The target is a Tetracyclin repressor-like C-terminal domain-containing protein from Streptomyces.

Target sequence: MLESGDGTTYPEPGTDPRAVITAFLRSLRHGLDNPATASALMALAAQADRDPGAAHALAKISEDRHHALNRLLEPSGTQISADDFAQLVGPVMFRRFLDRRPVTDATIDTVVTHWLTSTRQPDGLPS

Starting minibinder sequence: SKRELMDKLIDAQTKLFFEGESDKGFINYVLEVSKDFPKYHNALKKAVRESKNDDEAVLRIVKVLIPIFNDILAQ

Backbone model:
């Protein structure tokens, strides 16, 4: 109903893929700004190589997020592959957890612009 | 079933991590859906009781869920 108290806009379906993907990545950033949430996600990731329950949970979480983005993109006729999904969320994850620098709006805009100009090309209907 | 429980718990993690679910909302939901599985419910309750605040409880719950999921998958 209401937007978050920090001004974060939650994603809604739409006909403009830039707006939808931008909102999706801002929502991802917002969730990762909570230190407890970020630590819990990293605890899950740290166990995935040796704990099938952790690996299963991560795989399903990733699949659910990917499907959620594609559902939001349905009005636009855009569909994002698993590889393109990784290209969109990867820079946010890398900045948050490895570089540990702020994920700025400029970072998000750069990621979305790069995707729009290099991967989403012909008639806009992926297979 | 235990598989349905696992699916609900993973969904709760997705909502927590990426969809704005509050720490308290996550904790309450996890305790509610696990009520019919005493072994898992007791482990999750213990994680909450040992925590000083909701932030610590969230981290402990996610860690406790890993062996719970391993147990369910081994069924």
């Amino acid at each position: 109903m209401l937007e978050s108290g920090d001004g974060t806009t939650y994603p809604e379906p739409g006909t403009d893929p830039r707006a939808v993907i931008t909102a999706f990545l801002r929502s991802l950033r917002h969730g990762l700004d909570n230190p407890a949430t970020a630590s819990a996600l990293m605890a899950l990731a740290a166990q995935a190589d040796r704990d099938p329950g952790a690996a299963h949970a991560l795989a399903k979480i990733s699949e659910d997020r990917h499907h959620a983005l594609n559902r939001l993109l349905e009005p636009s006729g855009t569909q994002i592959s698993a590889d393109d999904f990784a290209q969109l969320v990867g820079p946010v994850m890398f900045r948050r957890f490895l570089d540990r620098r702020p994920v700025t709006d400029a970072t998000i805009d750069t990621v979305v612009t790069h995707w729009l100009t290099s991967t989403r090309q012909p008639d806009g209907l992926p297979s | 079933s235990k598989r349905e429980l696992m699916d609900k718990l993973i969904d709760a993690q997705t909502k927590l991590f990426f969809e704005g679910e509050s720490d308290k909302g996550f904790i309450n939901y996890v305790l509610e859906v696990s009520k019919d599985f005493p072994k898992y419910h007791n482990a999750l309750k213990k994680a909450v009781r040992e925590s000083k605040n909701d932030d610590e409880a969230v981290l402990r719950i996610v860690k406790v869920l890993i062996p719970i999921f391993n147990d369910i998958l081994a069924q």

All structures and binding effects described here are computed, and none has been measured.

The first design changes the binder by E19K, and it underperforms in silico against the starting sequence, which serves as the template until bettered. E19, on binder helix 1, forms a salt bridge with target R65. With lysine there, the binder cannot be placed reliably, so its new contacts are unknown. A reasonable inference is that a positive side chain is unwelcome beside the arginine. The template keeps E19.

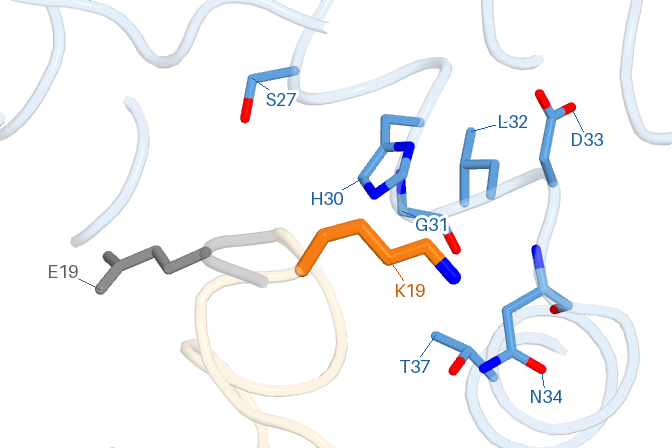
E19K is overlaid on the template's pose, with the old side chain gray, the new one orange and target residues, including S27, H30, L32 and T37, blue. In every panel, a dashed line is a polar contact in that particular model; the text counts only contacts that most of the models share.

N70D, on binder helix 4, brings a large predicted loss. The asparagine hydrogen-bonds to target D51 and the backbone of G53, and rests against P52. The variant has no dependable bound structure. Aspartate is almost the same shape, but it lacks the amide's hydrogen-bond donor and would put a negative charge beside target D51, which probably explains the damage. N70 stays.

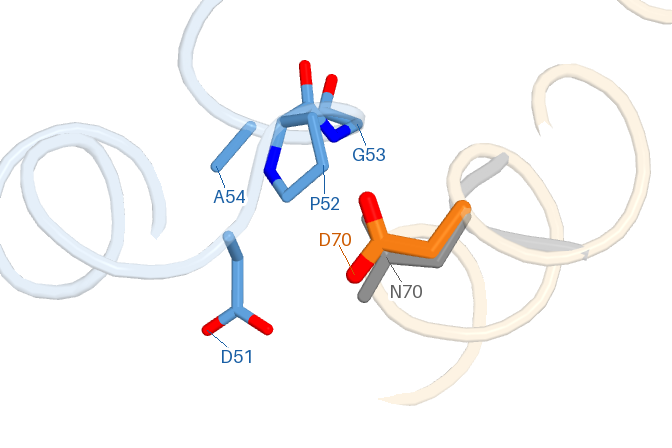
N70D is superimposed on the template's pose beside target D51, P52, G53 and A54.

With D55R, the design underperforms the template in silico. D55 on helix 4 lies against target A36, whereas the arginine variant's placement is uncertain. No salt bridge to the target is at stake, and the old contact does not tell us whether length or positive charge is the trouble. The change is dropped.

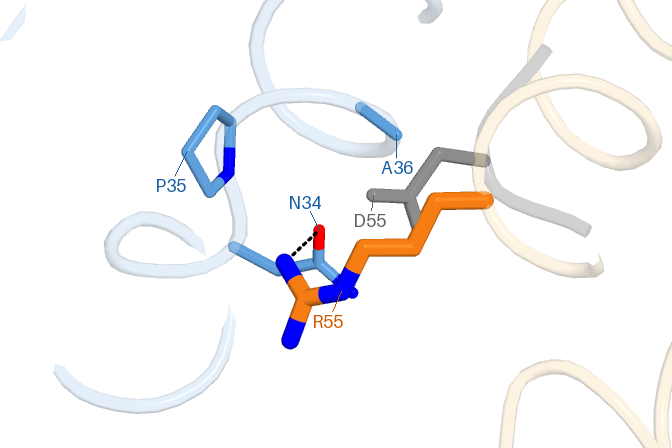
D55R is shown with target N34, P35 and A36.

I66M gives a predicted loss. On helix 4, I66 sits among target L44, Q47, D51 and A54, and no trustworthy arrangement emerges for its replacement. Both side chains are hydrophobic, so shape may be the issue: a compact, branched isoleucine could suit this site better than a long, flexible methionine. The template retains I66.

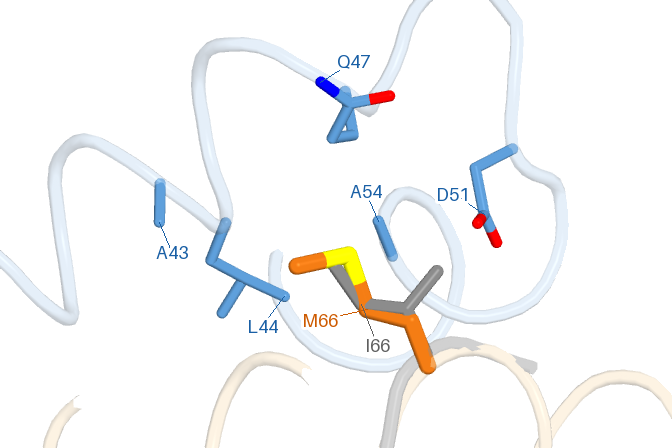
I66M appears among target A43, L44, Q47, D51 and A54.

The design carrying T14G outperforms the template in silico. T14 on helix 1 leans on target R65, while glycine only grazes I61 and R65. Around it, binder D11 gains a salt bridge to target R65, binder L16 reaches target T37, and binder F18 exchanges target L41 for F24. Binder L73 loses its contact with target P52. Removing a side chain may give the helix and the arginine room to settle differently. G14 enters the template.

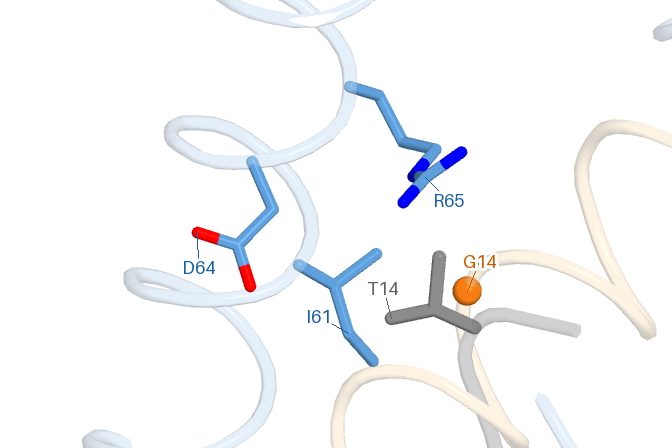
T14G is shown beside target I61, D64 and R65.

A large predicted loss follows from L73D. Near the end of helix 4, the leucine lies against target H56; with aspartate, the complex cannot be modelled with confidence. Leucine can cover the face of a histidine ring, while a short carboxylate is costly to remove from water, so this position likely needs nonpolar surface. L73 is kept.

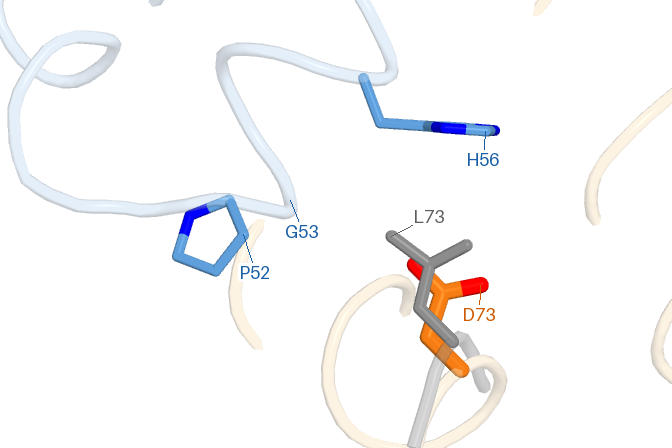
L73D is drawn with target P52, G53 and H56.

F17E underperforms in silico by a wide margin. The ring of F17, on helix 1, occupies a largely hydrophobic patch formed by target T37, A40, L41 and I61. The glutamate variant finds no convincing binding position. Presumably it both gives up the ring's packing and brings a charge into a site with nothing to balance it. The template is unchanged.

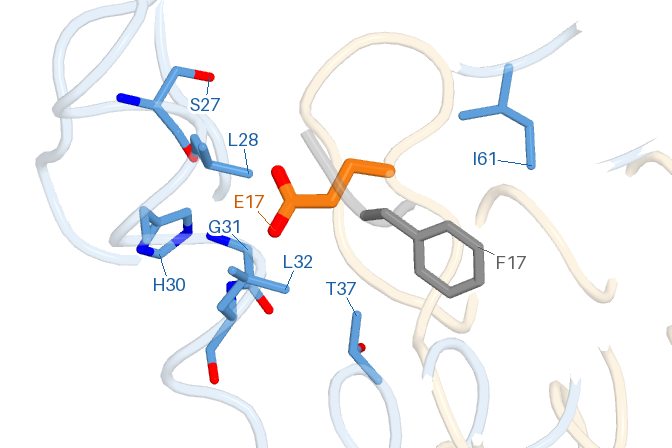
F17E is overlaid on the template's pose, with target residues including L28, L32, T37 and I61.

D23L, on binder helix 2, produces a large predicted gain. The aspartate hydrogen-bonds to target N34, whereas leucine merely brushes N34, A36 and T37. Binder L16 also loses its contact with target T37. These contacts do not explain so large an effect. One possibility is that an uncharged side chain is easier to accommodate at this edge of the interface, even at the price of a hydrogen bond. The template now carries G14 and L23.

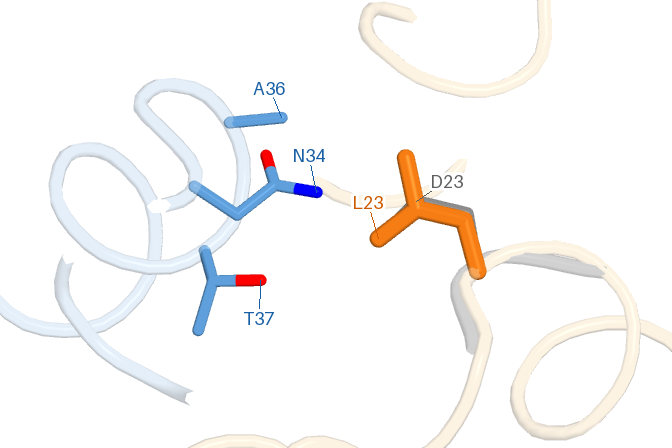
D23L appears next to target N34, A36 and T37.

The paired changes Q13L/S22P outperform the template in silico. On helix 1, Q13 lightly touches target L44, A57 and I61, and leucine keeps only faint contact with L44 and I61. Binder position 22 lies in a loop and makes no lasting target contact as either serine or proline. Elsewhere, binder L73 regains target P52, while binder I10 and K63 lose target I61 and A43, respectively.

Leucine may suit its nonpolar neighbours, and proline may stiffen the loop, but neither is tested alone, so the credit cannot be assigned. Both join the template.

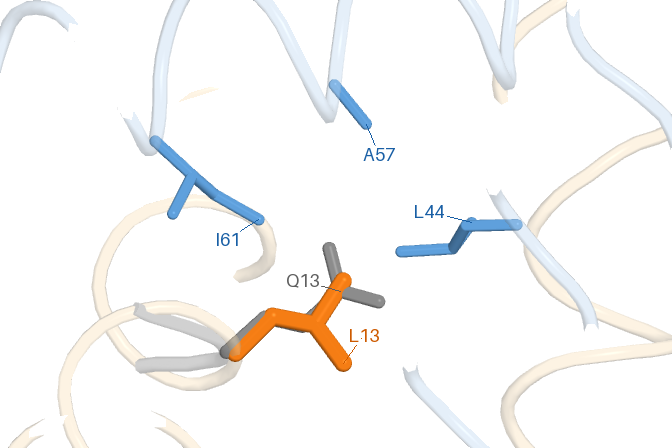
Q13L is shown with target L44, A57 and I61.

I10Y results in a predicted loss. I10 on helix 1 contacts target A57 and K60. Tyrosine keeps both and adds packing and a hydrogen bond with target H56, while binder L13 closes on target I61 and binder D11 moves clear of the like-charged target D64. However, binder M6 loses target H56, and binder N70 loses target P52. The larger ring seems to win its contacts at its neighbours' expense, so I10 remains.

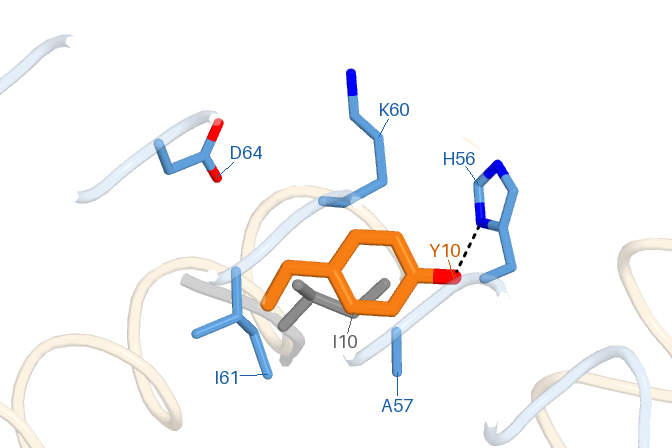
I10Y is drawn among target H56, A57, K60, I61 and D64.

F17V/E19H performs about as well as the template in silico. F17 now reaches target T37, A40, L41, L44 and I61, of which valine retains only T37 and L41. Binder E19 contacts target Y10 and pairs with R65; histidine keeps Y10, adds F24, and replaces the salt bridge with hydrogen bonds to target S27 and R65. Binder I10 also regains target I61. The histidine might offset the lost ring, or both changes might be harmless; the pair cannot distinguish these readings. Neither is adopted.

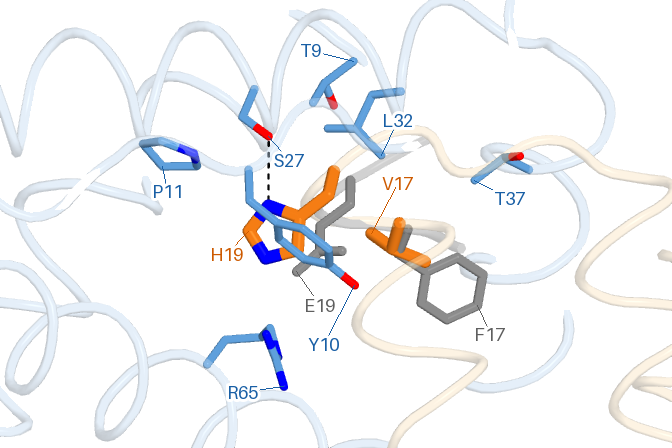
F17V/E19H appears with target residues including Y10, S27, L32, T37 and R65.

For E19Q, the prediction is essentially unchanged. Glutamine stays against target Y10 but gives up the salt bridge to R65, so that bridge appears dispensable in this template. This sharpens the reading of E19K, whose predicted loss more likely comes from adding a positive charge than from removing a negative one. E19 stays in place.

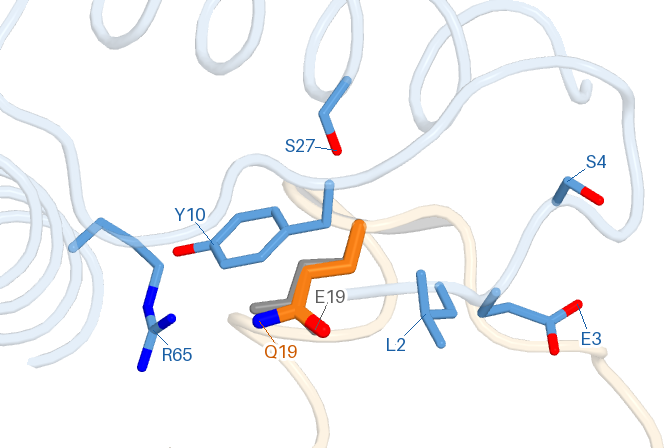
E19Q is shown near target residues including Y10, S27 and R65.

F17Q underperforms the template in silico. In place of the ring's broad contact with target T37, A40, L41, L44 and I61, glutamine meets only L32 and L41. Both polar replacements at binder position 17 thus give predicted losses, while valine is tolerated, at least alongside H19. The pattern suggests that hydrophobic character matters here, and F17 is retained.

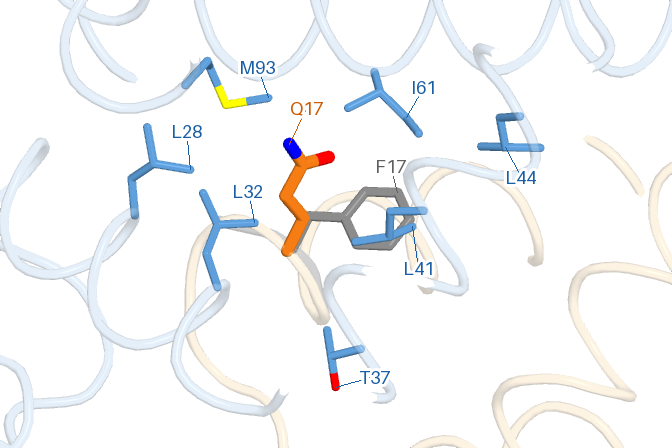
F17Q is drawn with target L28, L32, T37, L41, L44, I61 and M93.

D55Q yields neither a predicted gain nor a loss. Glutamine rests on target A36 just as aspartate does, and binder I10 picks up target I61. A negative charge therefore seems unnecessary at binder position 55, which points to arginine's own bulk or charge as the earlier difficulty. The template keeps D55.

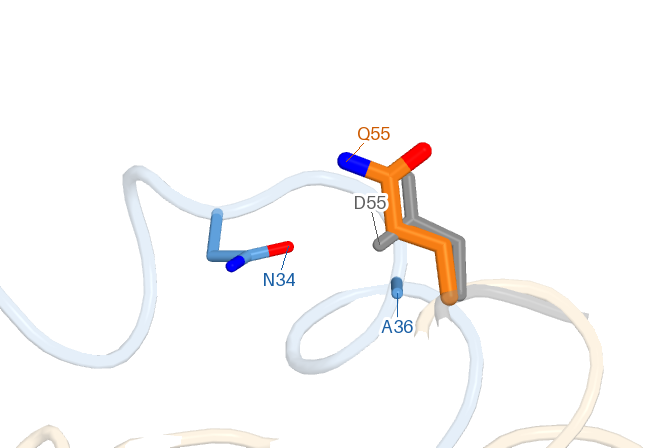
D55Q appears beside target N34 and A36.

The change D7E, on helix 1, leads to a predicted loss. Aspartate makes glancing contact with target K60, and glutamate has no consistent partner on the target. The charge is the same and the lost contact is marginal, so the contacts offer little explanation. The change is not carried forward.

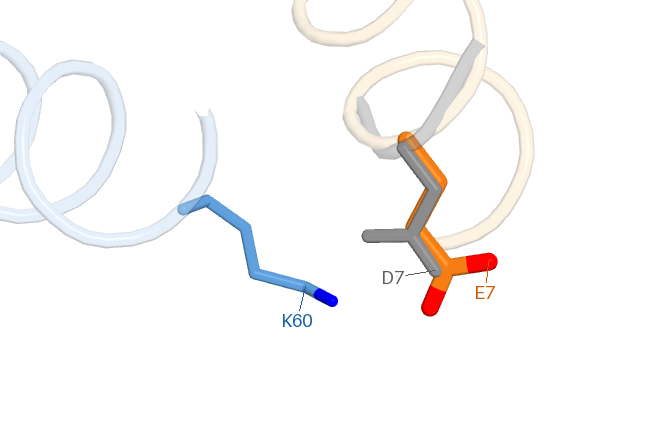
D7E is shown with target K60.

E21Q comes out level with the template in silico. This binder loop position makes no persistent contact with the target as either glutamate or glutamine, consistent with its charge mattering little to the interface. E21 remains.

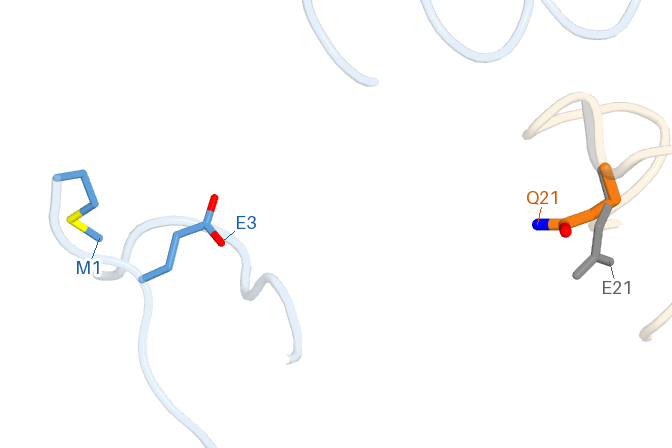
E21Q is drawn with target M1 and E3.

With L23V/L59S, the computed outcome is about the same as the template's. On helix 2, valine still skims target N34 and T37 but no longer reaches A36. On helix 4, L59 lies against target S39, whereas serine holds no regular contact. Binder I10 gains target I61. Unless the changes offset each other, the L59 contact is expendable and a smaller nonpolar residue can serve at position 23. Neither change is taken up.

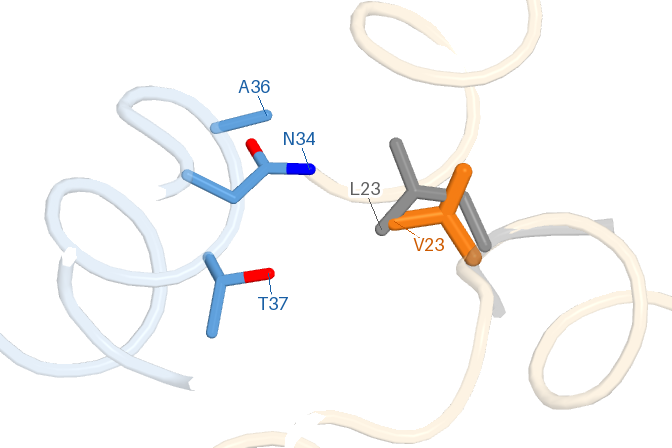
L23V appears alongside target N34, A36 and T37.

The best design overall carries Q13L/T14G/S22P/D23L. It far outperforms the starting binder in silico, and its interface is predicted with confidence.

Final sequence: SKRELMDKLIDALGKLFFEGEPLKGFINYVLEVSKDFPKYHNALKKAVRESKNDDEAVLRIVKVLIPIFNDILAQ

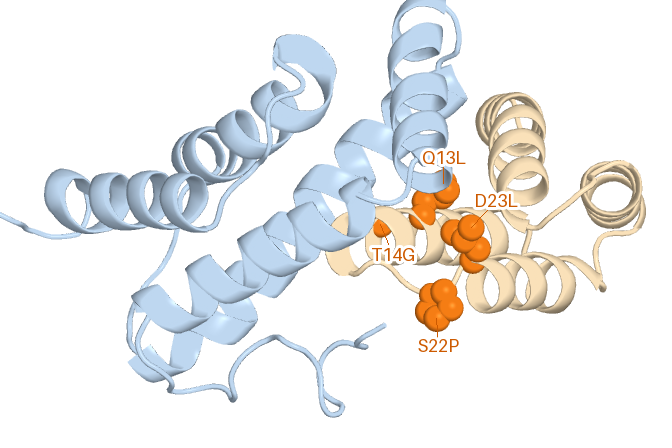
The whole final complex is shown with the target pale blue, the binder pale orange and the side chains that differ from the start as orange spheres.

The predictions favor a binder that meets this target mainly through helices 1 and 4. On helix 1, position 17 calls for a hydrophobic side chain against target T37, A40, L41, L44 and I61, and position 10 does better with isoleucine than tyrosine. On helix 4, the preferences are branched I66 by target L44 and A54, the neutral amide of N70 at target D51 and G53, and nonpolar L73 against target P52 and H56. Binder F18 also makes extensive modelled contact, with target F24, L28, I61 and R65, and binder M6, V62 and F69 add packing, though none of these is varied.

The predicted gains come from positions that end up with little direct contact: glycine at binder position 14, leucine in place of aspartate at 23, and L13 together with P22. Glutamine is tolerated at binder positions 19, 21 and 55. The predictions argue against acidic residues at binder positions 17, 70 and 73, glutamine at 17, lysine at 19 and arginine at 55, and even against the conservative changes I66M and D7E. Overall, they favor well-fitted nonpolar side chains on the target's hydrophobic surface, a hydrogen-bond donor facing its D51, and room beside its R65.